A methionine on a β-strand of the target, an invasion associated locus B family protein from Rhodospirillales, lies at the centre of the site considered here. An 80-residue minibinder lays its first strand along this strand, while its first helix and the following loop cover the neighbouring, largely hydrophobic surface. Every effect on binding described below, like every structure, comes from computation rather than experiment.

Target sequence: MSRPSVALLSLMLCVATGATAAQQPAPNRTMASYDDWIVRCEMGRDGAKDTKVCESVQAVAGPDGRIIAQAVIGRPAGAASDKILVELPAGVWLPDGLSIRVGDKPVVSLTFRRCLQSCYADADFSKQSLDALATATQPISLGFSDGPDKAVTLPLSAKGLRNAYAASAAKQGG

Starting binder sequence: MVEEVVEKVKEQIRKMYALSDRSDFEEFKLPFHRDADDEELDEIKDRLYDYFEENYGDYDIDIELEQDDDIINITVRRNR

The predicted pose of the binder on its target:
């Protein structure tokens, strides 16, 4: 008693679709120039996956023209207000703090929070502060001390600040 | 005009590199208020490629230029 086995050879199903993935993943780190300011964005922060964090940054030159500092404006994740952060080299005189000035008038007063390899000062950054800097007709500067009686100023530019600020706010959170 | 745009882009790139321990951008956009024809755009692109190669030894970038009205939009992308 032999059972007839019909071997159905349906072998030639060639699915020859080479699905080439032509997708470009969104960049994780982006920068854009706004005159003297750079907006920089980074994807992914702690506690909120796929959230874009953006900030407006300016490189600040010392007396010899070398970049020694930076000014950063942004809104930390979950914060109710914008912040300005200034990074200076270690060795600055901390008790006098740091100011952003229009001419001789301080318009933002920053407090040093910590020094590691650099010293960091911050403050709240209001719309009033933005407007004071963006409409300034006198030179803008960072003022701090390099010793108890040694005042130092570094130039700061508002050229492109309003556009950079607006762009960083618009891009924040995706 | 070409020379002015190239020098301004070079300055922005130097500033960007000075702001971080490493150049970390994957995409960097630089707009300039200029009118350029296709030959001028190609020349700017070629000089910027040479700049990255000569000054940073960087061959893994892509540079796109697009004229949109009176703005040259320059995009520098880094391979991952």

At the outset, binder Glu26, Glu27 and Lys29 pair through their backbones with target Arg29, Met31 and Ser33. Binder Met16, Phe25 and Phe28 gather around target Met31, and binder Gln12 hydrogen-bonds to target Ser33. Each round mutates the running best, which is initially this design.

Round 1 introduces L19W in the loop after the first helix, and the predicted effect is negative. The leucine rests against target Val57, Ala59 and Gln70, whereas tryptophan leaves the first two and spreads over target Ile67 to Gln70 and Glu87. The indole may be too bulky for the leucine's niche, so that touching more surface brings no advantage.

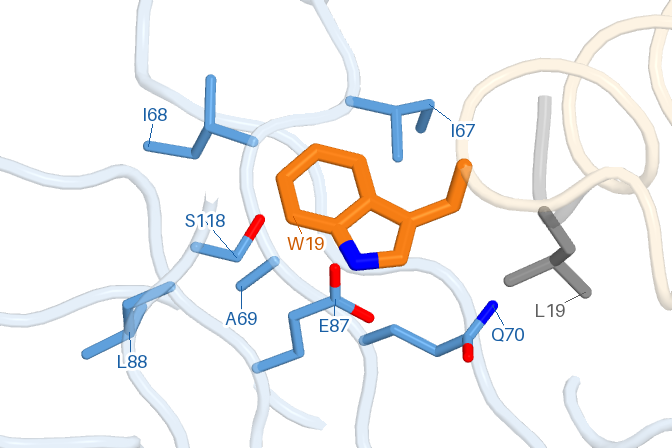
L19W is shown with the old side chain in gray, the new one in orange and target residues, including Ile67, Gln70 and Glu87, in blue. Each close-up shows one of several predicted models, with close polar atoms joined by dashes; the text follows the consensus of the predictions, so the two can differ.

In round 2, K29W in the first strand leaves predicted binding essentially unchanged, and the starting design is retained. Both residues pair with the backbone of target Met31 and Ser33 and touch Ala32. Tryptophan also reaches target Tyr34, apparently to little purpose, which suggests that this position works mainly through its backbone.

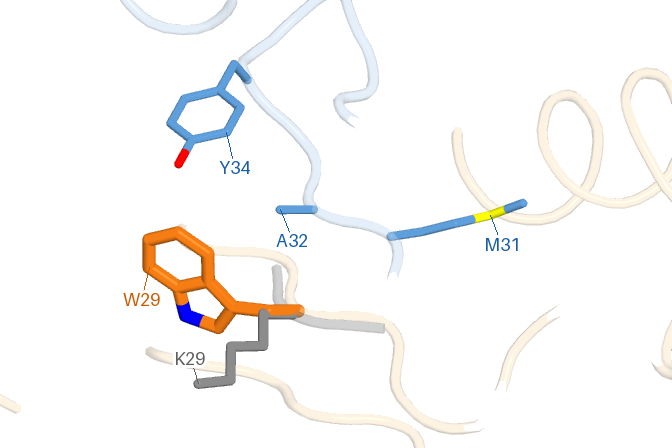
K29W appears beside target Met31, Ala32 and Tyr34.

Round 3 combines L19S, E26Q and E27V, with a strongly negative predicted effect. The variant cannot be placed reliably on the target, so its contacts are unknown. Serine would give up the hydrophobic packing of binder Leu19, but two strand-pairing residues change at the same time, and the cause cannot be isolated.

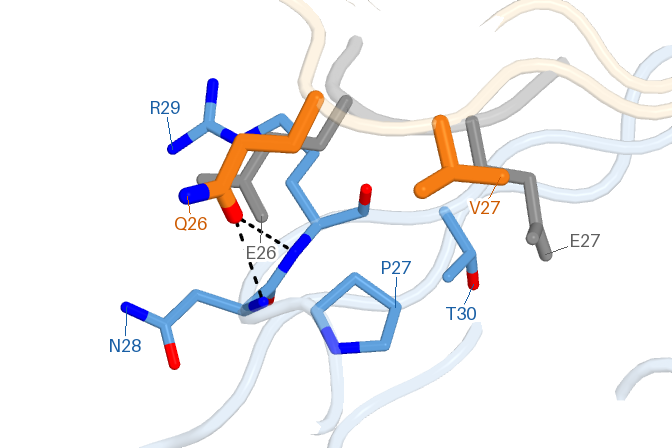
E26Q and E27V are drawn with target Pro27, Asn28, Arg29 and Thr30.

With S20A, F25N and K29N, the round 4 variant is predicted to bind more tightly and becomes the running best. The pose shifts. Where binder Phe25 leaned on target Met31, Asn25 lies against target Pro27 and forms backbone hydrogen bonds with Asn28 and Arg29. Binder Asn29 preserves the lysine's contacts, Ala20 in the loop only grazes the target, and Met16 gains contact with target Ser33 and Ile38. The new pairing at the start of the strand is a plausible source of the gain, although the three mutations are not separated here.

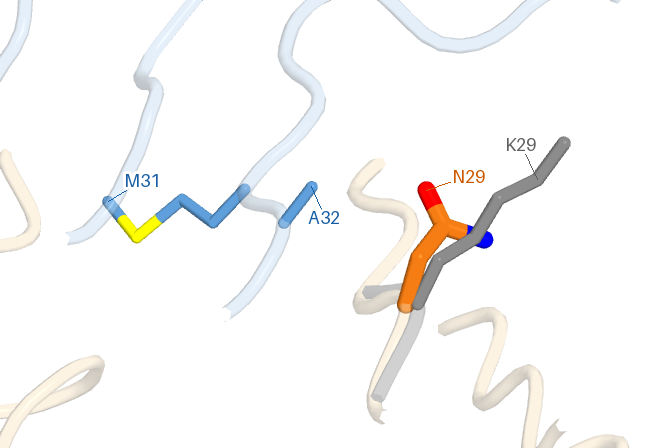
K29N is shown next to target Met31 and Ala32.

Round 5 applies Q12A, E26D and F28L, and the design is predicted to bind far more weakly. Beforehand, binder Gln12 bonds to target Ser33, binder Phe28 contacts target Met31, and binder Glu26 is scarcely engaged. No dependable arrangement of the complex emerges afterwards. Alanine cannot supply the glutamine's hydrogen bond, but any of the three changes could contribute.

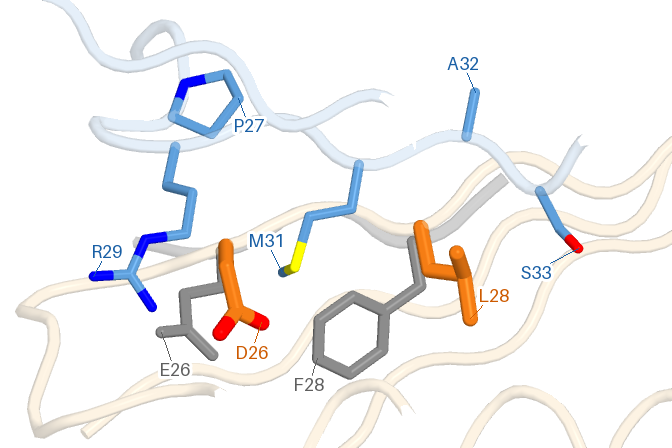
E26D and F28L appear with target Pro27, Arg29 and Met31 to Ser33.

For N25M, E27M and N29W in round 6, the predicted effect is large and negative. Binder Met25 trades the asparagine's backbone bonds for packing against target Arg29, Thr30 and Met31, and binder position 27 loses its backbone bond to target Arg29. The tryptophan again reaches target Tyr34. Since that residue was tolerated earlier, frayed strand pairing is the likelier explanation.

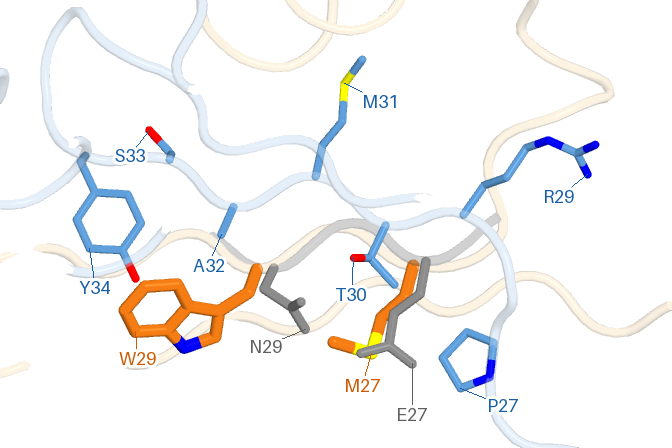
N29W and E27M are seen along target Pro27 and Arg29 to Tyr34.

Round 7 tests E27Y alone, which is predicted to bind more weakly. Tyrosine keeps the glutamate's backbone bonds and its contact with target Pro27, and adds target Thr30. Nearby, binder Asn25 loses its backbone bond to target Arg29 while other hydrogen bonds form with the target's loop. These mixed changes do not clearly explain the result.

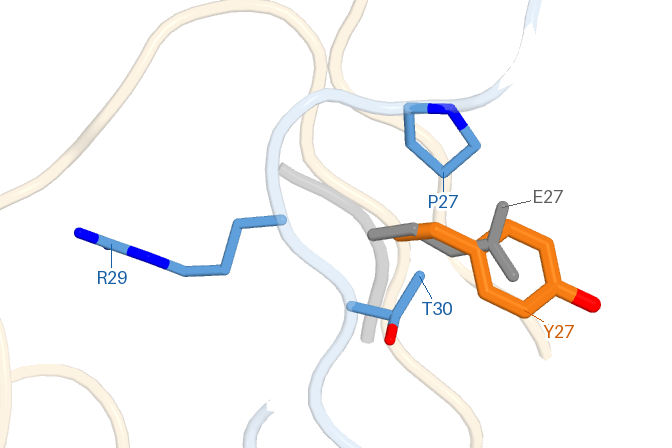
E27Y is drawn beside target Pro27, Arg29 and Thr30.

N25L, in round 8, has a strongly negative predicted effect. Leucine turns to target Met31, as the original phenylalanine did, and abandons the backbone bonds to target Asn28 and Arg29. The bonds from binder Glu27 to target Arg29 and from binder Gln12 to target Ser33 also disappear. This single mutation shows that position 25 matters, probably because a hydrophobic side chain draws the strand's end out of its pairing.

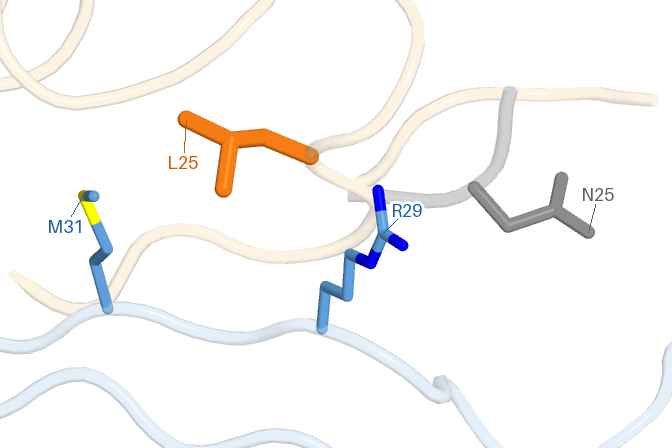
N25L is shown near target Arg29 and Met31, with the old binder laid onto the new pose.

Round 9 places P31L at the far end of the first strand, and the variant is predicted to bind more weakly. The proline sits against target Ser33, while leucine makes no lasting contact. Proline's ring may provide both a close fit and a useful restraint on the backbone.

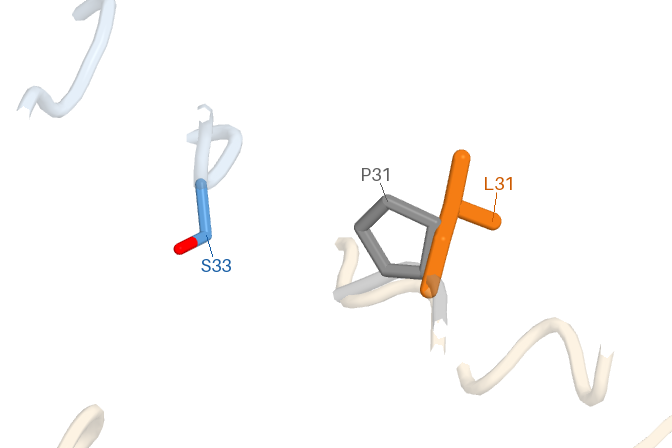
P31L appears with target Ser33.

In round 10, the predicted effect of P31V is negative. The smaller, β-branched valine also fails to keep the contact with target Ser33, and binder Asn25 loses its backbone bond to target Arg29. Leucine's size is therefore unlikely to be the whole explanation, and proline's particular geometry seems more relevant.

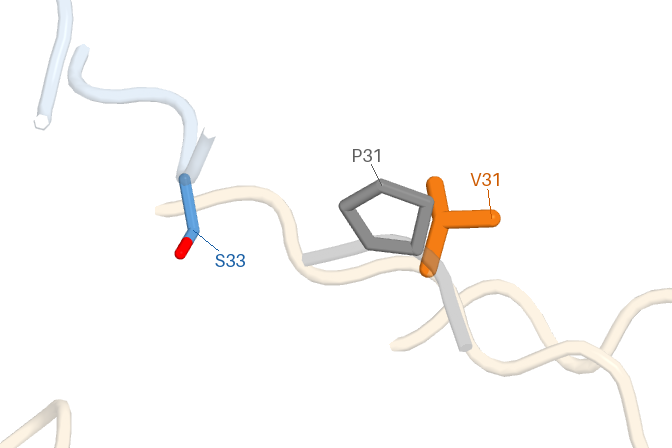
P31V is drawn alongside target Ser33.

Round 11 makes the change N25D, giving a design predicted to bind more weakly. Aspartate retains the asparagine's backbone pairing and even adds packing and a hydrogen bond at target Asn28, so the contacts do not account for the decline. One possibility is the cost of partly removing a charged group from water.

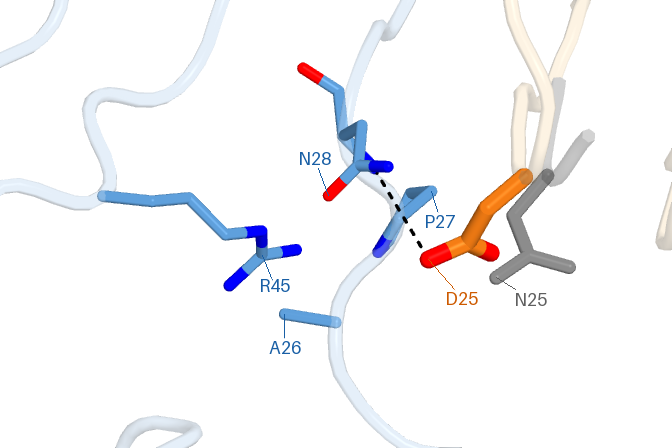
N25D is shown with target Ala26, Pro27, Asn28 and Arg45.

Together, N25Y, E26Q and P31S have a negative predicted effect in round 12. Tyrosine lies across target Arg29 to Met31 and Arg40 without the asparagine's backbone bonds. Binder Gln26 picks up a backbone bond to target Arg29 as binder Glu27 loses one, and binder Ser31 only brushes target Ser33. The pattern echoes earlier changes at positions 25 and 31, and either could be responsible.

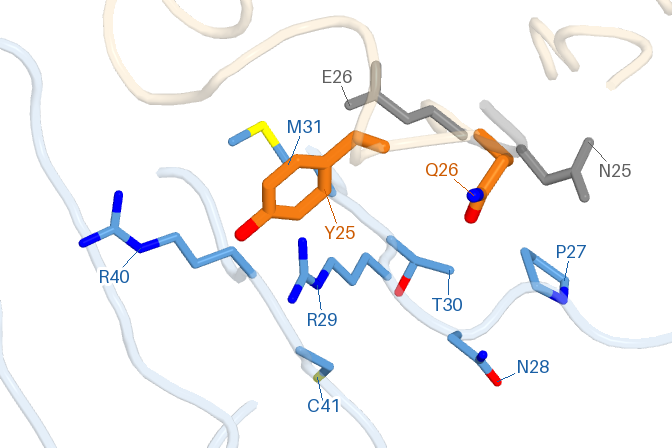
N25Y and E26Q appear near target Pro27 to Met31 and Arg40, with the old binder superposed on the new pose.

Round 13 brings R22N, E26D and F28L; the predicted effect is positive, and all three are carried forward. Binder Asp26 forms a salt bridge with target Arg29, which the longer glutamate hardly touched. Leu28 takes over the phenylalanine's contact with target Met31, now joined by binder Tyr17. In the loop, R22N removes a positive charge from the vicinity of target Arg29, which may help the salt bridge. Round 5 shared E26D and F28L, so the contrast points to harm from Q12A, benefit from R22N, or both. The bond from binder Gln12 to target Ser33 is absent here too, so its loss alone cannot explain that earlier result.

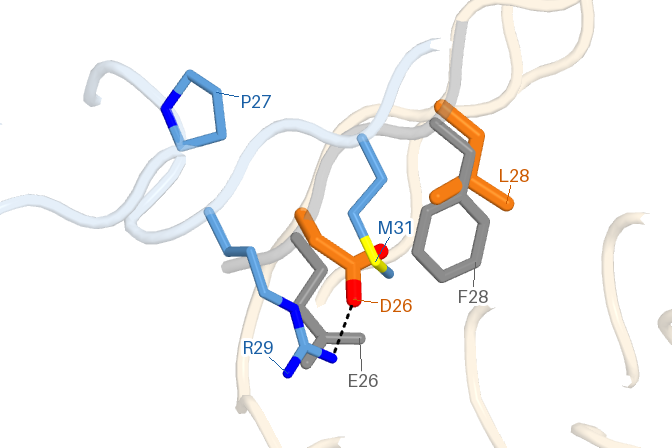
E26D and F28L are seen with target Pro27, Arg29 and Met31.

Carrying R77Y in the third strand, the round 14 design is predicted to bind more tightly and becomes the running best. The arginine had no stable partner, whereas tyrosine packs against target Gln24. Binder Gln12 and Asn25 also recover their bonds to target Ser33 and Arg29, respectively. The ring plausibly gives the target's loop a surface to rest on, and the gain comes despite binder Asp21 approaching the like-charged target Glu42.

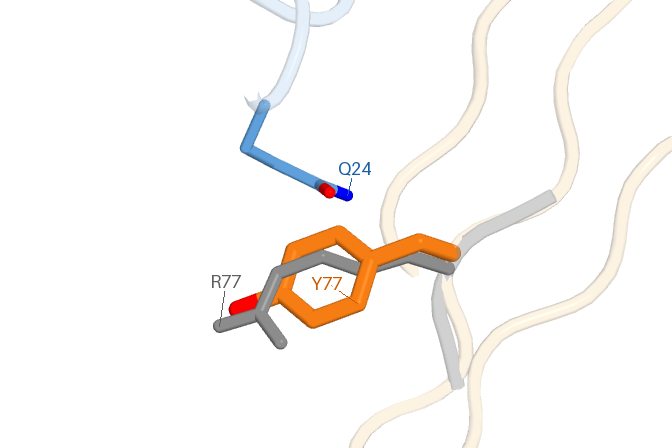
R77Y is shown beside target Gln24.

Round 15 examines N25Q, and the predicted effect is negative. Glutamine keeps the backbone pairing and the contact with target Pro27 but no longer packs against target Asn28, and binder Tyr77 parts from target Gln24. The amide is unchanged, so the extra methylene appears to spoil the fit.

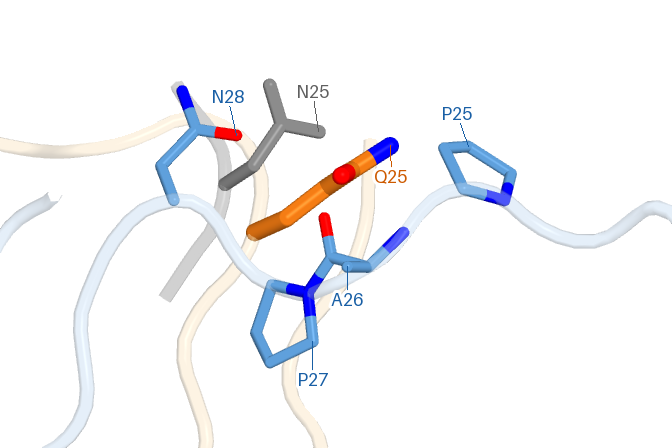
N25Q is drawn with target Pro25, Ala26, Pro27 and Asn28.

In round 16, K15L, E27L and L28M yield a variant predicted to bind far more weakly. On the helix, Leu15 keeps target Ile67 but exchanges target Ala59 for Ile38, while binder Gln12, Ala18 and Leu19 lose contact with target Ser33, Ile67 and Ala69, respectively. Binder Leu27 keeps its backbone bonds but leaves target Thr30, and Met28 still meets target Met31. The helix may be seated less well, though no single mutation can be blamed.

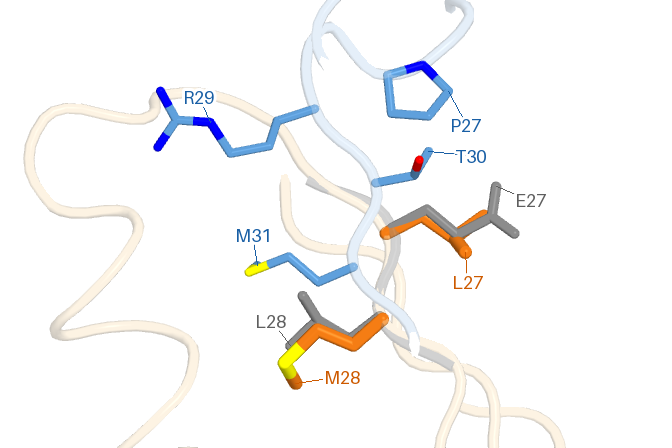
E27L and L28M appear against target Pro27, Arg29, Thr30 and Met31.

Round 17 combines Q12K, L19I and D21G with a neutral predicted effect, so the running best stands. Lysine maintains the hydrogen bond to target Ser33 and adds one to the backbone of target Asp35. Isoleucine keeps target Gln70 while moving from Ile67 and Ala69 to Val57 and Ala59. Glycine preserves the backbone bond to target Arg29 and removes the charge near Glu42, but binder Asp26 loses its packing on that arginine. Gains and losses may simply cancel.

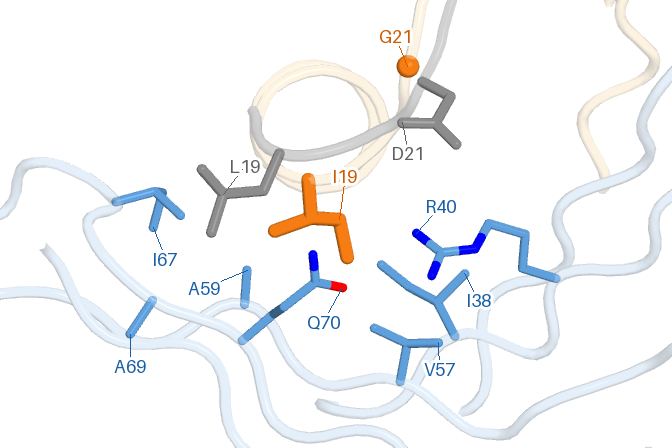
L19I and D21G are shown among target residues including Arg40, Val57, Ala59 and Gln70.

The best design overall is that of round 14. It carries S20A, R22N, F25N, E26D, F28L, K29N and R77Y, has a confidently modelled interface, and is predicted to bind far more tightly than the starting design.

Final binder sequence: MVEEVVEKVKEQIRKMYALADNSDNDELNLPFHRDADDEELDEIKDRLYDYFEENYGDYDIDIELEQDDDIINITVYRNR

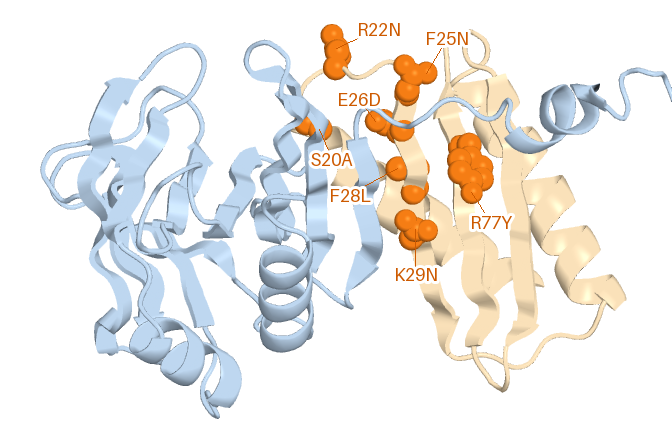
The whole final complex is shown with the target in pale blue, the binder in pale orange and the side chains that differ from the start as orange spheres.

Against this target, the predictions favor a binder strand whose positions 25, 27 and 29 pair with the target backbone between Asn28 and Ser33. Position 25 is best served by the short, neutral amide of asparagine. Glutamate at 27 and proline at 31 are worth keeping, while 29 seems tolerant of different side chains. Aspartate at 26 can complement target Arg29, and tyrosine at 77 extends the interface to target Gln24. Binder Met16, Tyr17 and Leu28 supply hydrophobic cover for target Met31, supported by an aliphatic residue at 19 and a long polar one at 12, although several of these preferences rest on combined mutations or on contacts alone. The predictions disfavor hydrophobic, acidic or longer residues at 25, hydrophobic or aromatic replacements at 27, and tryptophan at 19. More generally, they argue against gaining side-chain contact at the expense of backbone pairing.